The surface this nanobody covers on 50S ribosomal protein L25 from Buchnera aphidicola has two neighbouring parts: a helical stretch bearing lysines and aromatic residues, and a strand that runs into a loop. All structures and outcomes here are computed, so each verdict reflects a prediction and no affinity has been measured.

Target sequence: MFVIHAEKRLQCGTNYSKRLRRVKNRIPIIVYGFKKSHICLSLDHDTIFNIYKKPKFHSNTITLVVSNEKYLVFLKSIQMHSFKLKILHIDFLYKP

Starting nanobody: EVQLVESGGGLVQAGGSLRLSCVASGITISGRVMAWYRQPPGNERDWVATILSGSTDYADSVKGRFTVSRDNAKNTLYLQMNSLEPEDTATYYCWDFKSRIWGQGTLVTVSS

Numbering is sequential along each chain, with no antibody scheme. At the start, the binder's framework residues Y37, E44, R45, W47 and W102 cover target K53, P55 and K56. CDR2 lies against the target's S82–L85 loop, CDR1 touches target M80, and CDR3 reaches target Y52, H58, L75 and K76. This design begins as the current lead, and every substitution is in the binder.

The first candidate, L52F+R100G, greatly reduces predicted binding. In the current lead, CDR2's L52 rests on target S82 through L85, while CDR3's R100 hydrogen bonds to the backbone of target H58, L75 and K76. The candidate has no reliable modelled pose, and either substitution could be responsible.

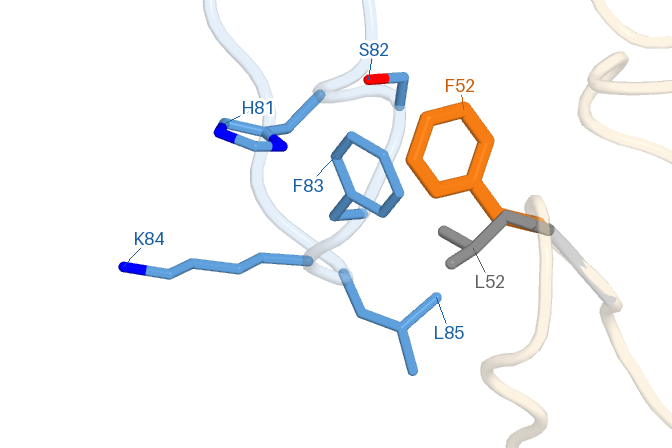
L52F, overlaid on the earlier pose near target H81–L85, with the old side chain gray, the new one orange and the target blue. Dashes in these pictures mark polar contacts in a single prediction; the text goes by what most predictions agree on, which may be fewer bonds.

With L52K, predicted binding is sharply reduced, and again no dependable pose emerges. A plausible reason is that lysine brings a positive charge where leucine lay against the greasy target F83 and L85, and close to target K84.

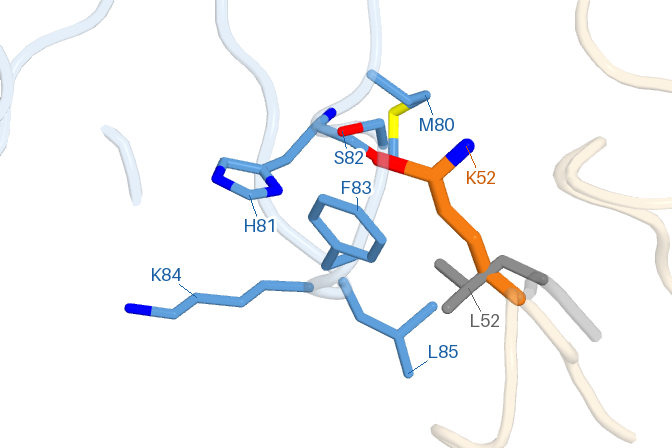
L52K beside target M80–L85.

L52I leaves predicted binding essentially unchanged. Isoleucine keeps the contacts with target F83 and L85 but gives up S82 and K84, suggesting that the hydrophobic pair matters most here. The current lead keeps leucine.

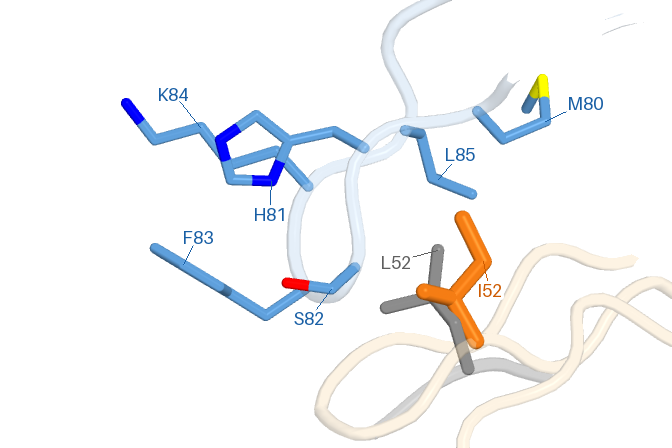
L52I near target M80–L85.

Predicted binding is also about the same with S53A, which is not kept. Like serine, alanine touches target F83 and hydrogen bonds to target S82. That bond joins backbone to backbone, so it does not need the serine hydroxyl.

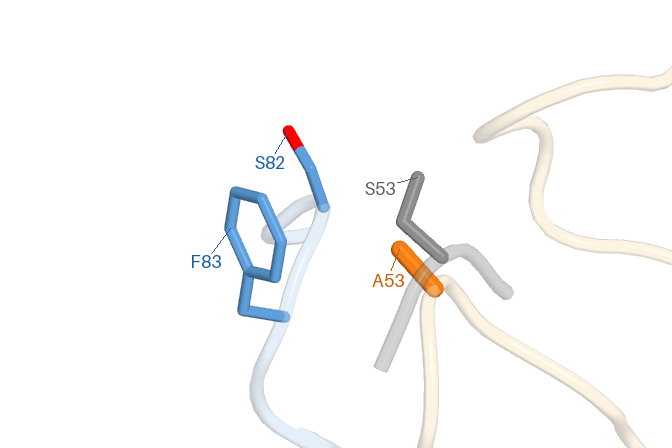
S53A with target S82 and F83.

F97L, in CDR3, improves predicted binding. Phenylalanine lay against target Y52 and H58; leucine keeps Y52 and exchanges H58 for M80, whose flexible, nonpolar side chain may suit it well. Other contacts shift too. Binder T50 and S55 gain target L85 as D57 loses it, S53 loses its bond to target S82, and R100 no longer rests on target L75. The benefit may therefore involve a wider resettling. F97L enters the current lead.

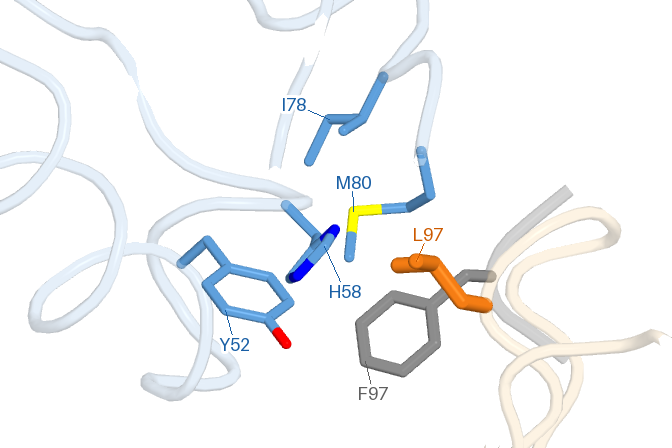
F97L among target Y52, H58, I78 and M80.

R100G on its own reduces predicted binding severely. In the current lead, the arginine lies against target H58 and hydrogen bonds to the backbone of target K76. Glycine has no side chain to reach either and may also loosen CDR3. No convincing pose remains.

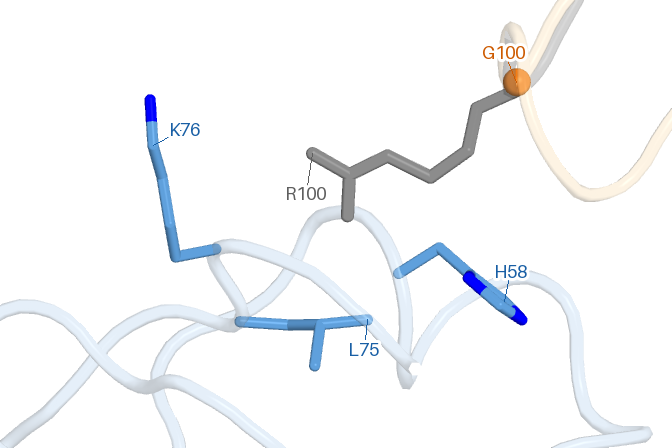
R100G, overlaid on the earlier pose, with target H58, L75 and K76.

For D57N, predicted binding is greatly reduced. CDR2's D57 forms a salt bridge with target K53, and the candidate cannot be placed with confidence. Asparagine is nearly the same size as aspartate but neutral, so the missing charge is the likely cause.

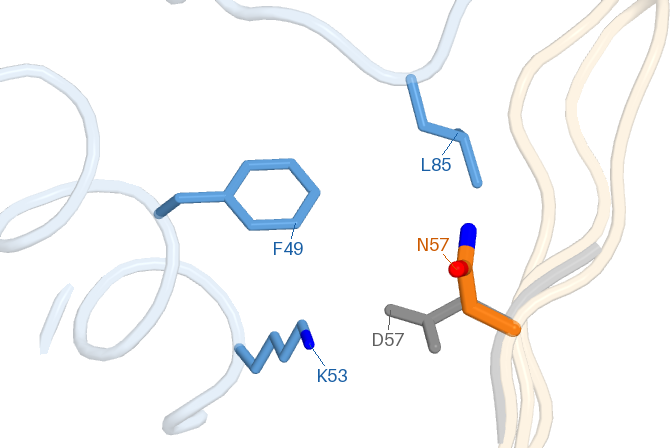
D57N, overlaid on the earlier pose, with target F49, K53 and L85.

T50Y+L52F brings a large reduction in predicted binding. Binder T50 and L52 both touch target L85, and two rings introduced so close together may crowd that spot. Without a trustworthy pose or either substitution tested alone, the blame cannot be divided.

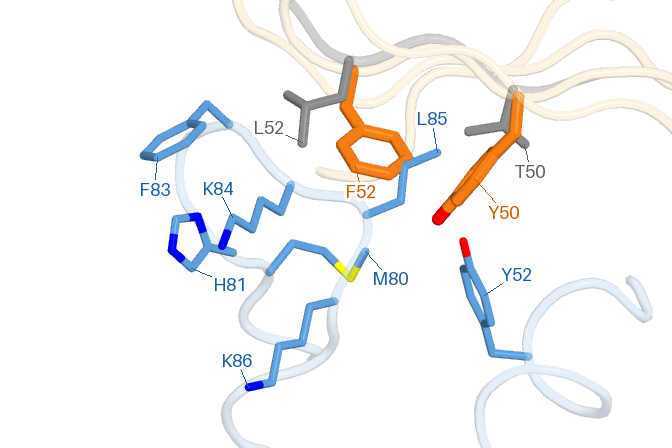
T50Y+L52F, overlaid on the earlier pose, near target Y52, M80, H81 and F83–K86.

L52I returns, now alongside L97, and predicted binding is about unchanged. Isoleucine again holds only target F83 and L85. Binder D57 picks up target L85 as T50 loses it, and L97 slips off target Y52. These shifts appear to balance, and the current lead stands.

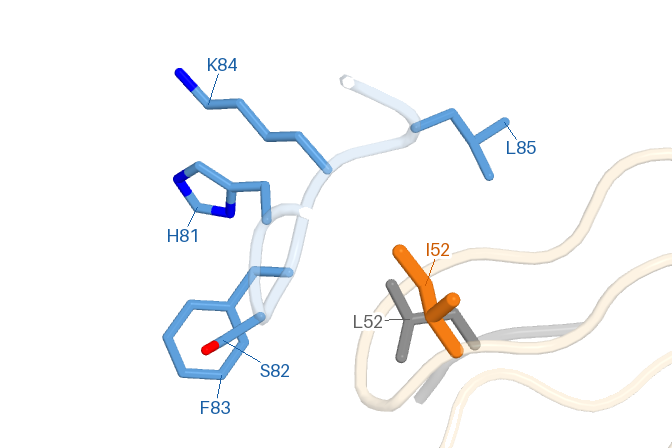
L52I beside target H81–L85.

Predicted binding is improved by S55D in CDR2. Serine touched target L85 and hydrogen bonded to the backbone of target F83. Aspartate bonds to the backbone of L85 instead and lies against both K84 and L85. A carboxylate is a good acceptor for a backbone NH, and the nearby lysine may favor its charge, although no salt bridge is seen. The current lead now carries F97L+S55D.

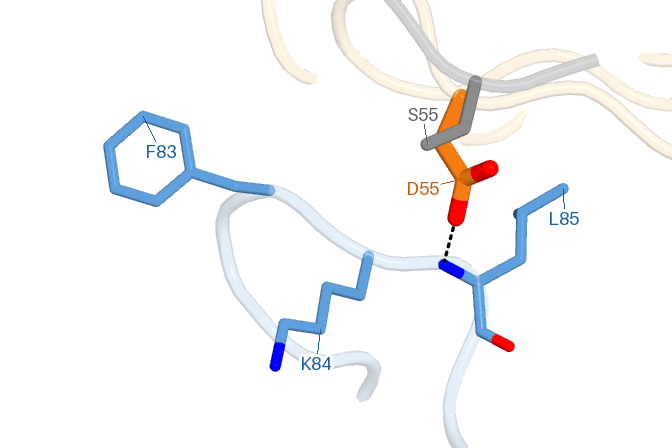
S55D with target F83, K84 and L85.

L52Y reduces predicted binding steeply. Leucine's contacts with target F83, K84 and L85 give way to an uncertain pose. The larger ring may be hard to accommodate with CDR2 as it stands, but there are no contacts to confirm this.

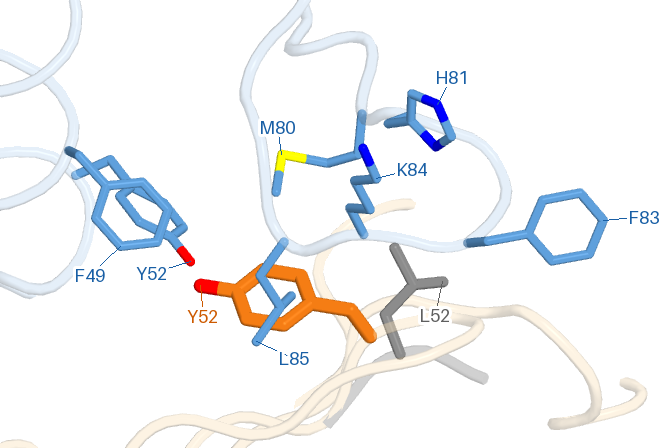
L52Y, overlaid on the earlier pose, near target F49, Y52, M80, H81 and F83–L85.

With L97I, predicted binding is much reduced. In the current lead, L97 touches target M80, whereas isoleucine meets target Y52 and H58, as phenylalanine did. Isoleucine branches closer to the backbone than leucine, which may steer it away from M80.

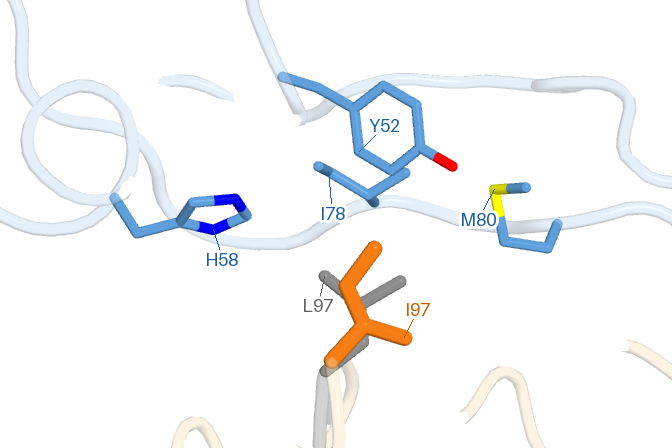
L97I among target Y52, H58, I78 and M80.

The candidate L52Y+S53H improves predicted binding. Where leucine touched target F83 through L85, tyrosine spans M80 through L85 and hydrogen bonds to the backbone of H81 and S82. Binder H53 keeps serine's contact with target F83 and adds a bond to the backbone of target S82, while D55 loses target K84.

Since L52Y alone was strongly unfavorable, histidine probably helps the tyrosine settle against the loop. S53H is not tested alone, so the gain belongs to the pair. Both join the current lead.

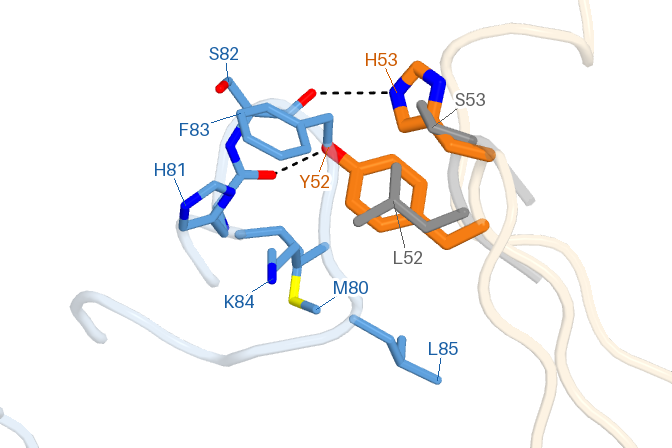
L52Y+S53H along target M80–L85.

L97F+S99A leaves predicted binding reduced. Restoring phenylalanine trades target M80 for H58 while keeping target Y52, and binder V33 loses target L85. Neither serine nor alanine at 99 makes a stable contact, which points toward position 97 without proving it.

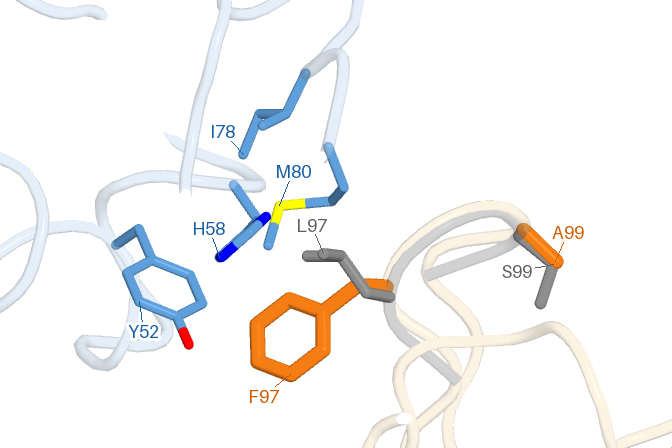
The L97F+S99A candidate near target Y52, H58, I78 and M80.

Under V33F, in CDR1, predicted binding is heavily reduced. Phenylalanine keeps valine's contacts with target M80 and L85 and adds target Y52. However, binder Y52 loses its contact and hydrogen bond with target S82, and L97 loses target Y52. The ring seems to win its extra contact by displacing its neighbours.

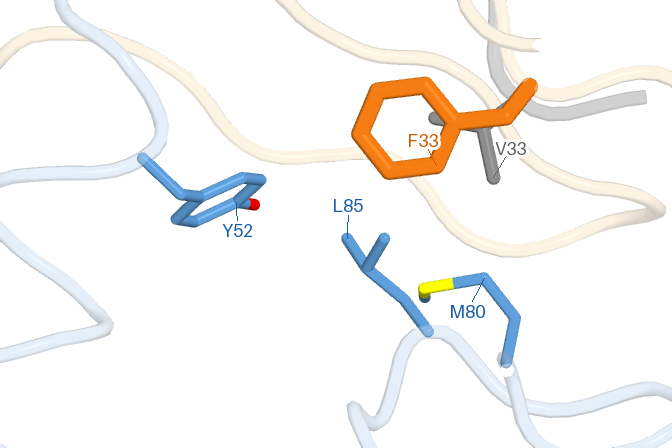
V33F with target Y52, M80 and L85.

L97F alone also reduces predicted binding. Phenylalanine again takes target H58 in place of M80, and binder V33 again loses target L85. S99A was thus not needed for the earlier drop, and leucine stays.

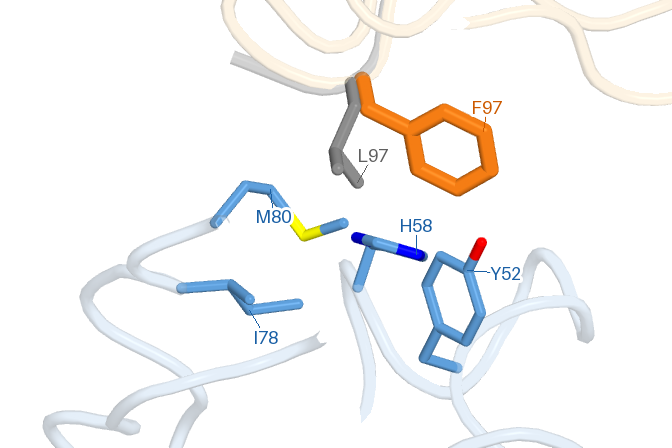
L97F among target Y52, H58, I78 and M80.

The best design overall carries L52Y+S53H+S55D+F97L. Its predicted binding is greatly improved over the start, though the modelled interface is only moderately confident.

Final nanobody: EVQLVESGGGLVQAGGSLRLSCVASGITISGRVMAWYRQPPGNERDWVATIYHGDTDYADSVKGRFTVSRDNAKNTLYLQMNSLEPEDTATYYCWDLKSRIWGQGTLVTVSS

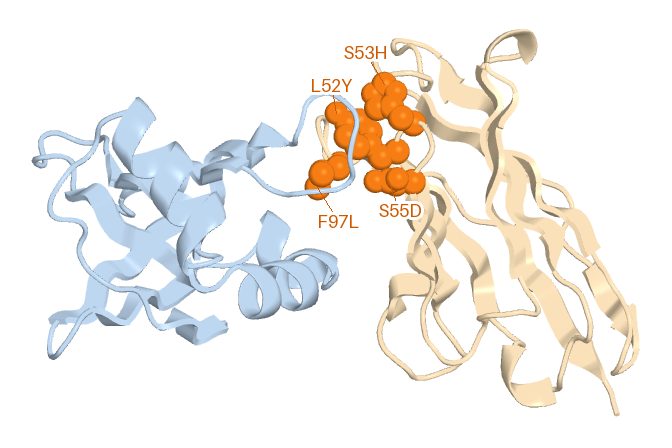
The whole final complex, with the target pale blue, the binder pale orange and side chains that differ from the start as orange spheres.

The predictions favor a binder that combines nonpolar contact around target M80, F83 and L85 with hydrogen bonds to the target's backbone. Along the loop, that means binder Y52 together with H53, and aspartate at 55. With serine at 53, leucine or isoleucine serves at 52. Position 97 does best with leucine, which reaches target M80, and position 33 with the compact valine. On either side, the predictions favor keeping D57's negative charge against target K53 and R100's long, hydrogen-bonding side chain at target H58, L75 and K76. Binder Y37, E44, W47, W95 and W102 cover the helical stretch in the final model, but are never varied.

The predictions disfavor lysine at 52, tyrosine there without H53, the T50Y+L52F pair, phenylalanine at 33, phenylalanine or isoleucine at 97, asparagine at 57 and glycine at 100.